User: What surface of the target does this nanobody cover?

Advisor: It covers a mostly helical face of a Planctomycetota protein containing a flagellar motor switch FliG C-terminal domain, where basic side chains surround a small hydrophobic patch. All structures and binding effects here are computed, not measured, and may be mistaken.

User: Here are the sequences, numbered sequentially rather than by an antibody scheme.

Target: MTLEGSTPSSGTKSDETIQSFLAATGRDKKEILKLLLVMELTRDQVALLAPAVRDRSPRVCARVTSLLARNDLRDRFEEQLEGLKPGKVMILRSQFEKLHRNDDQKDKDSD

Starting binder: EVQLVESGGGVVQPGGSLRLSCVASRITLSYSIIAWYRQTPGNQRDWLATIDEDGDTNYADSVKGRFTVSRDNAKNTVYLQMNSLRPEDTALYYCRDLFRNYWGQGTLVTVSS

Here is the predicted structure of the unmutated complex.
């Protein structure tokens, strides 16, 4: 027994979907990730997905990179690049910057 | 400016069909993931369907088998075909560009006998 007293809100659909994603492989992982993209995730929740930047699937890598860029999680993204082949690092960074740059357009001054 | 404009809403009887359109300006929808949502008064927007860059689709259980999302890249348009409509489908319907996080203004669908 490690915890007593008040329990924080648990079992949210978002948290359940994140756990399902982390446990999934193959096609299921790709499909669950598409659901995560439509959900209202907090930055902390999105950060939990960061290790999937290292996934074998280019689609999983790209979609997680999009989530990290959209949520301004550069440090978490960069942490995942250690040990990857230089060519893959270059591709992933290019994807991050492209997505991050597009998001910056909505922050332009008026007119 | 980037704009997403939904159209095709209207009044229909239960069991009827409608096709909604989401047209974009200043962006190419085929490079993004497009989702449809709906909202009833006093509630949060509910996700309905998604179409990704490859044309692969996903649906919420509440609409699976009745709604179909599709895309016409030449027209820069995403569609939501709604069949077997029910009174509980009455809502304001939105499209959303998940890549850039833009929302349309919405189109109203009313299903009433």
């Amino acid at each position: 027994m490690t915890l007593e007293g008040s329990t924080p809100s648990s079992g949210t659909k978002s948290d359940e979907t994140i756990q399902s994603f982390l446990a999934a492989t193959g096609r299921d992982k790709k499909e669950i990730l598409k659901l995560l993209l439509v959900m209202e995730l907090t930055r902390d929740q999105v950060a939990l997905l960061a290790p999937a930047v290292r996934d074998r699937s280019p689609r999983v890598c790209a979609r997680v990179t999009s989530l990290l860029a959209r949520n301004d999680l550069r440090d978490r993204f960069e942490e995942q690049l250690e040990g990857l082949k230089p060519g893959k690092v270059m591709i992933l960074r290019s994807q991050f910057e492209k997505l991050h740059r597009n998001d910056d357009q909505k922050d332009k001054d008026s007119d | 400016e980037v704009q997403l404009v939904e159209s095709g809403g209207g009044v229909v009887q239960p069991g009827g069909s409608l096709r909604l359109s989401c047209v974009a300006s200043r962006i190419t929808l085929s490079y993004s993931i497009i989702a449809w949502y709906r909202q009833t008064p006093g509630n949060q927007r509910d996700w309905l369907a998604t179409i990704d860059e490859d044309g692969d689709t996903n649906y919420a259980d509440s609409v699976k088998g009745r709604f179909t999302v599709s895309r016409d890249n030449a027209k820069n348009t995403v569609y939501l075909q709604m069949n077997s409509l029910r009174p509980e489908d009455t809502a304001l319907y939105y499209c959303r560009d998940l890549f850039r996080n833009y929302w349309g203004q919405g189109t109203l669908v009313t299903v009433s006998s």

How do they meet?

Advisor: The binder's CDR2 forms salt bridges: D52 with target K34 and R63, E53 with target R63, and D54 with target R59. Binder N58 hydrogen-bonds to target E31. In CDR3, L98 rests on target L37 and V38, while R96 pairs with target E40 but sits near the like-charged target R70. Framework residues Y37 and W47 both meet target V38. Each round edits the template, meaning the best design so far.

User: What would you expect from S32E with L98V?

Advisor: Expect stronger binding, probably, so this becomes the template. The smaller V98 leaves target V38 but keeps target L37 and a backbone hydrogen bond to target R70. Binder F99 gains packing on target R63 and S66, while D52 loses its salt bridge to target K34. Position 32, in CDR1, has no steady contact either way. Neither edit can be credited alone.

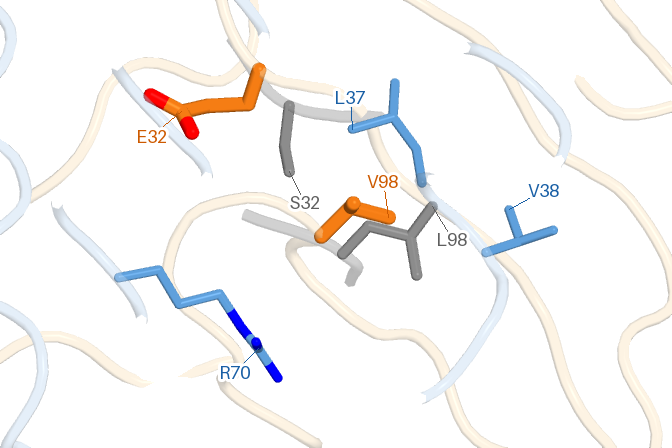
The L98V and S32E edits appear with target L37, V38 and R70, with old side chains gray, new ones orange and target residues blue. The close-ups each come from a single predicted structure, whose polar contacts are dashed; the text goes by what most predictions agree on, which may be fewer bonds.

User: Is the F99Y variant a stronger or weaker binder than the template?

Advisor: Stronger, by prediction, and the edit is kept. This CDR3 ring gives up target L37 and L99 but stays against target R63 and S66, adding a hydrogen bond to that arginine. Binder D52 and N58 also pick up target K34. A hydroxyl plausibly suits this polar spot.

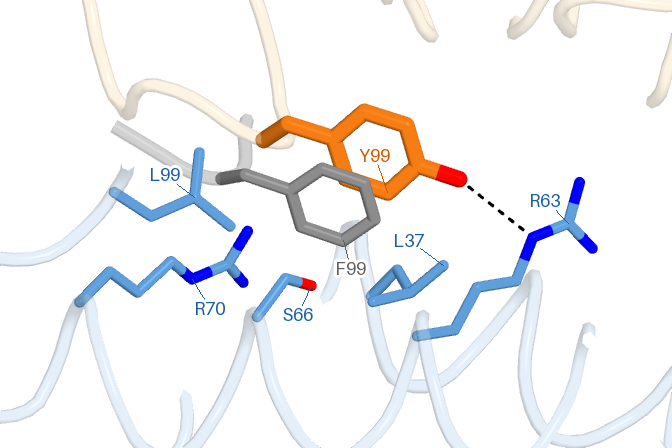
F99Y is shown with target L37, R63, S66, R70 and L99.

User: So if I introduce N58D, does binding go down?

Advisor: No, predicted binding holds steady, and the template stays. This CDR2 residue's hydrogen bond to target K34 becomes a salt bridge, but the new charge lies near target E31. Attraction and repulsion may cancel.

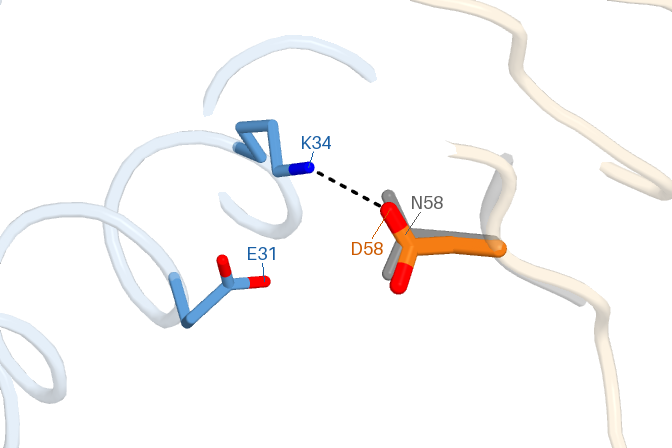
N58D is shown with target E31 and K34.

User: What should I expect from D52Q plus D54Q?

Advisor: Expect weaker binding, likely, so both are dropped. Q52 offers a hydrogen bond to target R63 in place of salt bridges to target K34 and R63, and Q54 loses target R59. The binder shifts and gains CDR1 contacts, which apparently cannot make up for the lost charge pairing.

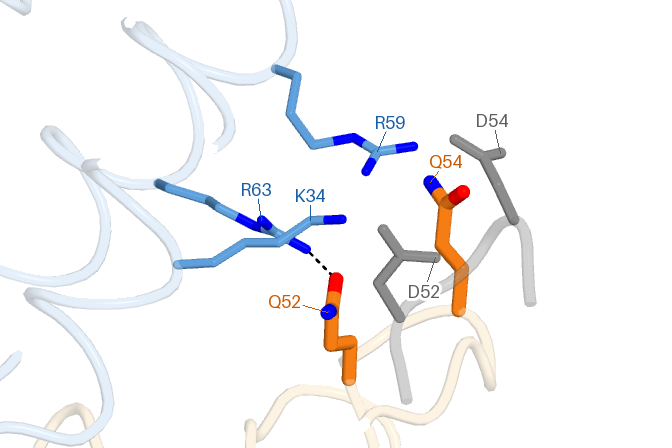
D52Q and D54Q appear with target K34, R59 and R63.

User: Is V98E with Y99T stronger or weaker than the template?

Advisor: Far weaker, as modelled. The template's V98 touches target L37, and its Y99 lies against target R63 and S66. The variant cannot be placed reliably, so I can only infer a cost from putting charge on a hydrophobic patch, removing the ring, or both.

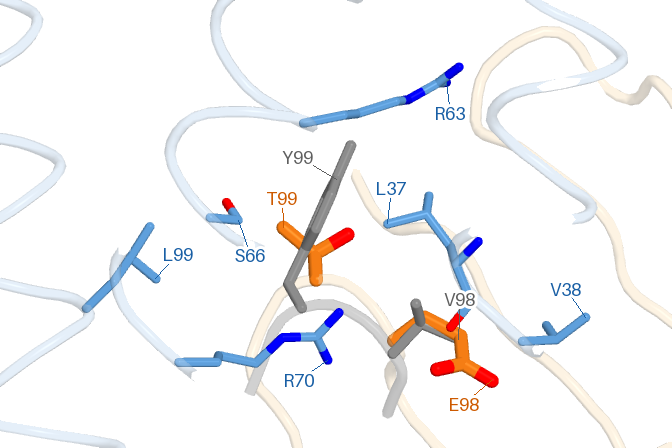
V98E and Y99T appear with target L37, V38, R63 and S66.

User: If I introduce R100L, does binding go down?

Advisor: Yes, it is predicted to drop, so arginine stays. In CDR3, R100 only grazes target L99 and N102, whereas leucine settles on target R70. The binder shifts, breaking E53's salt bridge to target R59 and N58's hydrogen bond to target K34. A local gain seems to cost contacts in another loop.

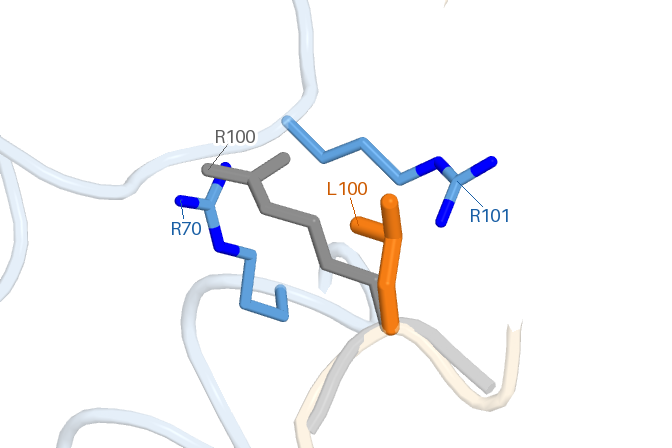
R100L appears with target R70 and R101, with the old binder laid onto the new pose.

User: What would you expect from T28Q, N58D and V98L together?

Advisor: Expect much stronger binding, and all three enter the template. L98 packs against target V38 instead of L37, keeping its backbone bond to target R70. D58 again pairs with target K34 near target E31, and CDR1 position 28 has no steady contact before or after. As the binder shifts, E32 gains a salt bridge to target K98 and Y99 reaches target A62, though Y37 loses its bond to target V38. N58D alone makes little difference, so the gain presumably needs another of the edits or the combination.

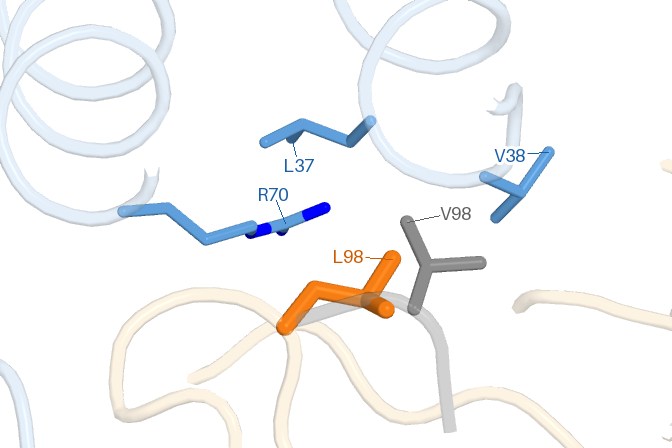
V98L is shown with target L37, V38 and R70.

User: Is the I33S variant stronger or weaker?

Advisor: Far weaker, in the prediction, and it is set aside. I33 in CDR1 leans on target R63, while serine makes no lasting contact and the binder docks differently. The isoleucine's bulk may support an arginine that binder D52, E53 and Y99 also use.

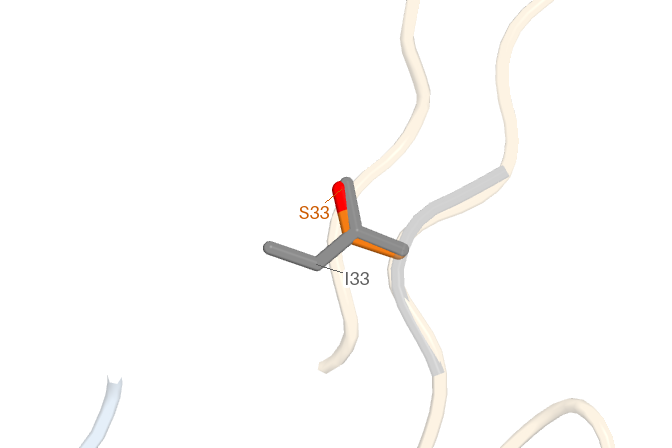
I33S is shown with the old binder laid onto the new pose.

User: With D54A, R100H and Y102V, does binding go down?

Advisor: Yes, computed binding falls sharply. A54 loses the salt bridge to target R59, and V102 in CDR3 loses the packing on target H100. The template's R100 contacts target K98 and the backbone of target H100; the histidine replacing it meets target R70 and D103 in a different pose. The blame cannot be divided among these edits.

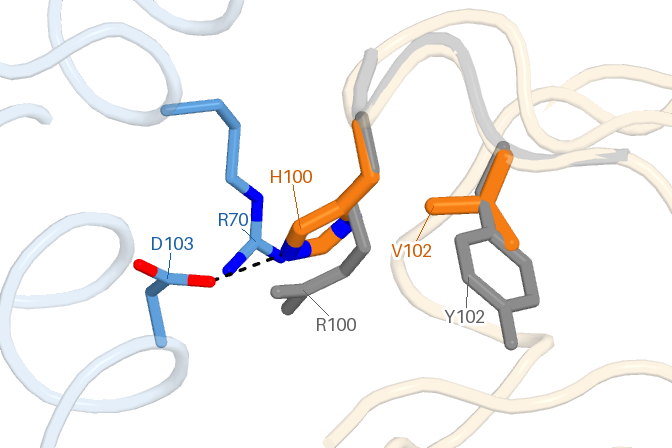
R100H and Y102V appear with target R70 and D103, with the old binder overlaid on the new pose.

User: What would you expect from L98F, Y99V and Y102L?

Advisor: Expect much weaker binding. In the template, L98 covers target V38, Y99 covers target A62, R63 and S66, and Y102 meets target H100. No dependable pose emerges for the variant. All the replacements are hydrophobic, which suggests that shape matters too.

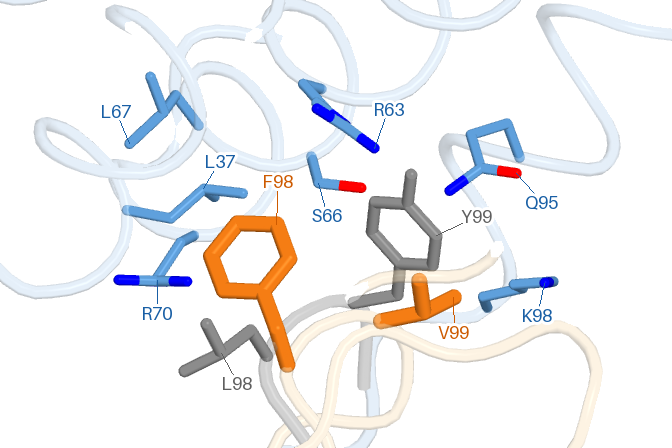
L98F and Y99V, laid onto the earlier pose, appear with target L37, R63, S66 and R70.

User: Is E32Q with Y102W stronger or weaker than the template?

Advisor: Weaker, by prediction, so neither is kept. Neutral Q32 loses the salt bridge to target K98. W102 holds on to target H100 and adds target Q105, while the binder shifts and rearranges its contacts at L98 and Y99. The lost charge pair may outweigh the larger ring's reach.

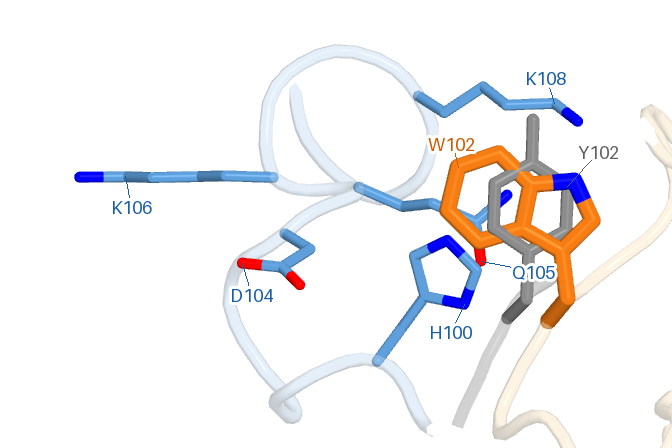
Y102W is shown with target H100, D104 and Q105.

User: So if I introduce Y31K, does binding go down?

Advisor: No, it is predicted to hold steady, and the template keeps tyrosine. The pose shifts, but either side chain at this CDR1 position merely brushes target K98, probably too lightly to matter.

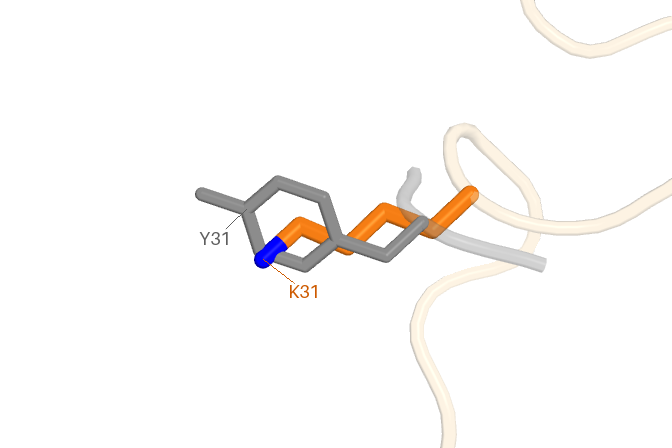
Y31K is shown with no target residue near enough to draw.

User: What should I expect from A35F with R96N?

Advisor: Expect far weaker binding. A35 in CDR1 scarcely reaches target V38, and R96 sits near the like charge of target R70. Those contacts do not explain the loss, and the variant has no trustworthy pose. The edits might disturb the binder's own loop support.

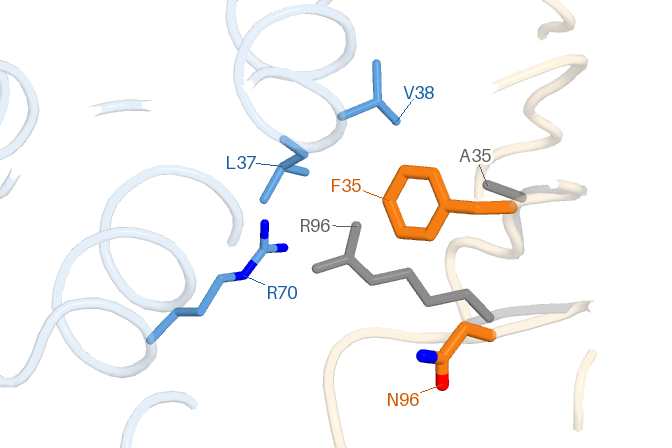
A35F and R96N, laid onto the earlier pose, appear with target L37, V38 and R70.

User: Is the Y99K, N101M, Y102D variant stronger or weaker?

Advisor: Much weaker, as computed. K99 only skims the target, giving up the ring's packing on target A62, R63 and S66. M101 touches target R70 as asparagine does, and D102 leaves target H100 to pair with that arginine. The binder shifts and E32 loses target K98. Lysine probably suits this basic surface poorly, though its effect is not isolated.

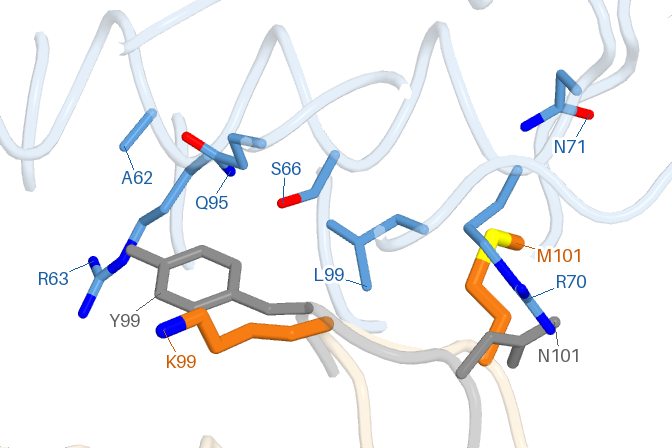
Y99K and N101M appear with target A62, R63, S66 and R70.

User: If I introduce E53M and Y102E, does binding go down?

Advisor: Yes, predicted binding drops steeply. Methionine cannot replace E53's salt bridges to target R59 and R63, and E102 loses the ring's contact with target H100. Neither new residue finds a steady partner, and the binder sits differently. Either loss could be responsible.

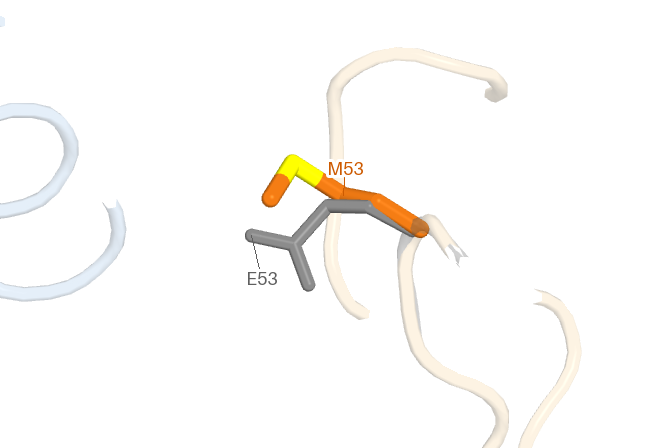
E53M is shown with the old binder laid onto the new pose.

User: What would you expect from L98E alone?

Advisor: Expect far weaker binding, so leucine stays. It lies against target V38 with its backbone bonded to target R70, whereas the glutamate variant has no reliable placement. Despite the basic surroundings, this spot seems to need a nonpolar side chain, since burying a carboxylate means stripping away its water.

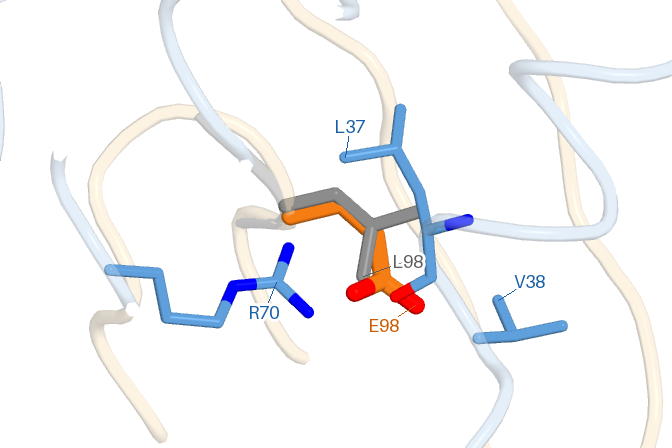
L98E, laid onto the earlier pose, appears with target L37, V38 and R70.

User: Is T50F stronger or weaker than the template?

Advisor: Far weaker, in the model. T50 in CDR2 lightly touches target K34 and V38. Phenylalanine presses on that lysine, and the binder shifts, losing the salt bridges from D58 to target K34 and from E32 to target K98. The ring may be too bulky here.

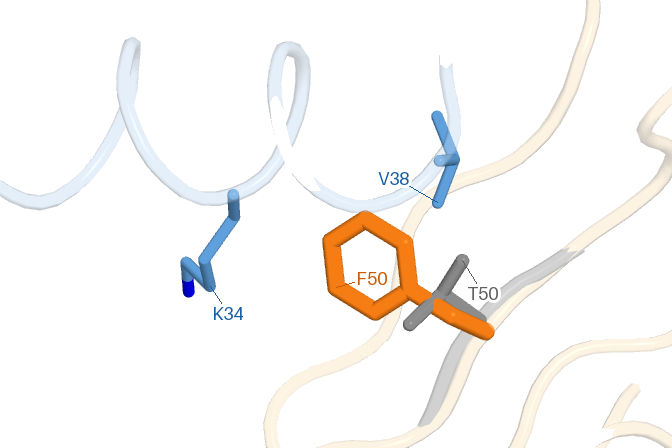
T50F appears with target K34 and V38, with the old binder overlaid on the new pose.

User: With R96L and Y102L, does binding go down?

Advisor: Yes, it is predicted to fall a long way. The template's R96 lies near target R70, and its Y102 rests on target H100. Removing a like charge might seem helpful, but the variant finds no convincing pose. The lost ring may matter, or binder R96 may have a structural role that its contacts do not reveal.

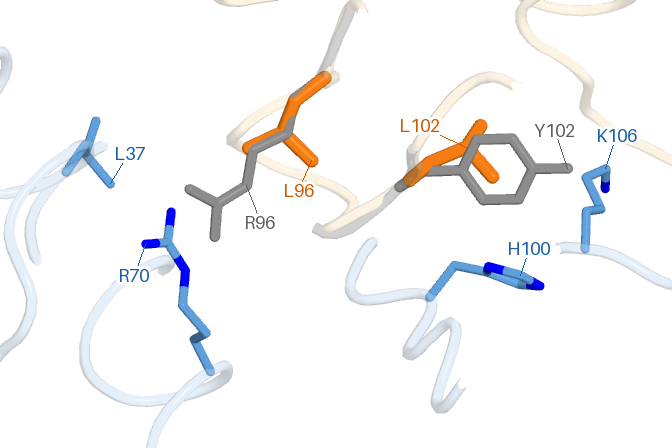
R96L and Y102L, laid onto the earlier pose, appear with target L37, R70, H100 and K106.

User: What would you expect from E32V, D52E and T57A?

Advisor: Expect much weaker binding, so the template stays. In a different pose, V32 meets target R70 instead of pairing with target K98, and E52 bridges target R59 and R63 rather than K34 and R63. A57 in CDR2 loses a faint contact with target K34. Acid length may matter at binder position 52, but the accompanying edits leave that uncertain.

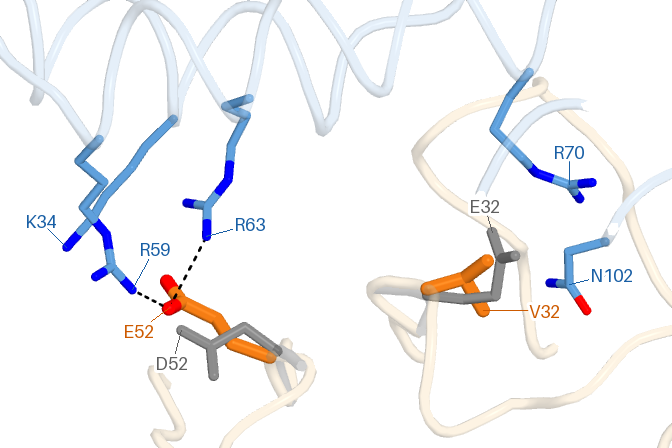
D52E and E32V appear with target K34, R59, R63 and R70, with the old binder laid onto the new pose.

User: Which design comes out best overall?

Advisor: The template from the seventh round, which is predicted to bind far better than the start, with a confidently modelled interface. It carries T28Q, S32E, N58D and F99Y, and position 98 is back to leucine.

Final binder: EVQLVESGGGVVQPGGSLRLSCVASRIQLSYEIIAWYRQTPGNQRDWLATIDEDGDTDYADSVKGRFTVSRDNAKNTVYLQMNSLRPEDTALYYCRDLYRNYWGQGTLVTVSS

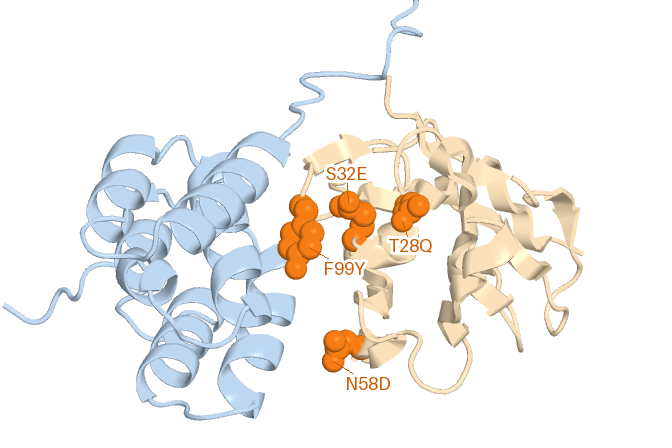
The whole final complex is shown with the target pale blue, the binder pale orange and the side chains that differ from the start as orange spheres.

User: So what does this target want from a binder?

Advisor: The predictions favor acids facing its basic residues: binder D52, E53 and D54 against target K34, R59 and R63, and binder E32 against target K98. Binder D58 also pairs with target K34, though nearby target E31 may offset the benefit.

For packing, they favor an aliphatic side chain at binder position 98 on the target's L37 and V38 patch, isoleucine at 33 and tyrosine at 99 against target R63, and probably tyrosine at 102 on target H100. They also favor keeping binder R100 and, less certainly, R96.

They argue against charge at binder position 98, a bulky ring at 50, a small polar residue at 33, and neutralizing the CDR2 acids. The evidence is firmest at binder positions 33, 50, 98, 99 and 100, where single edits isolate the effect.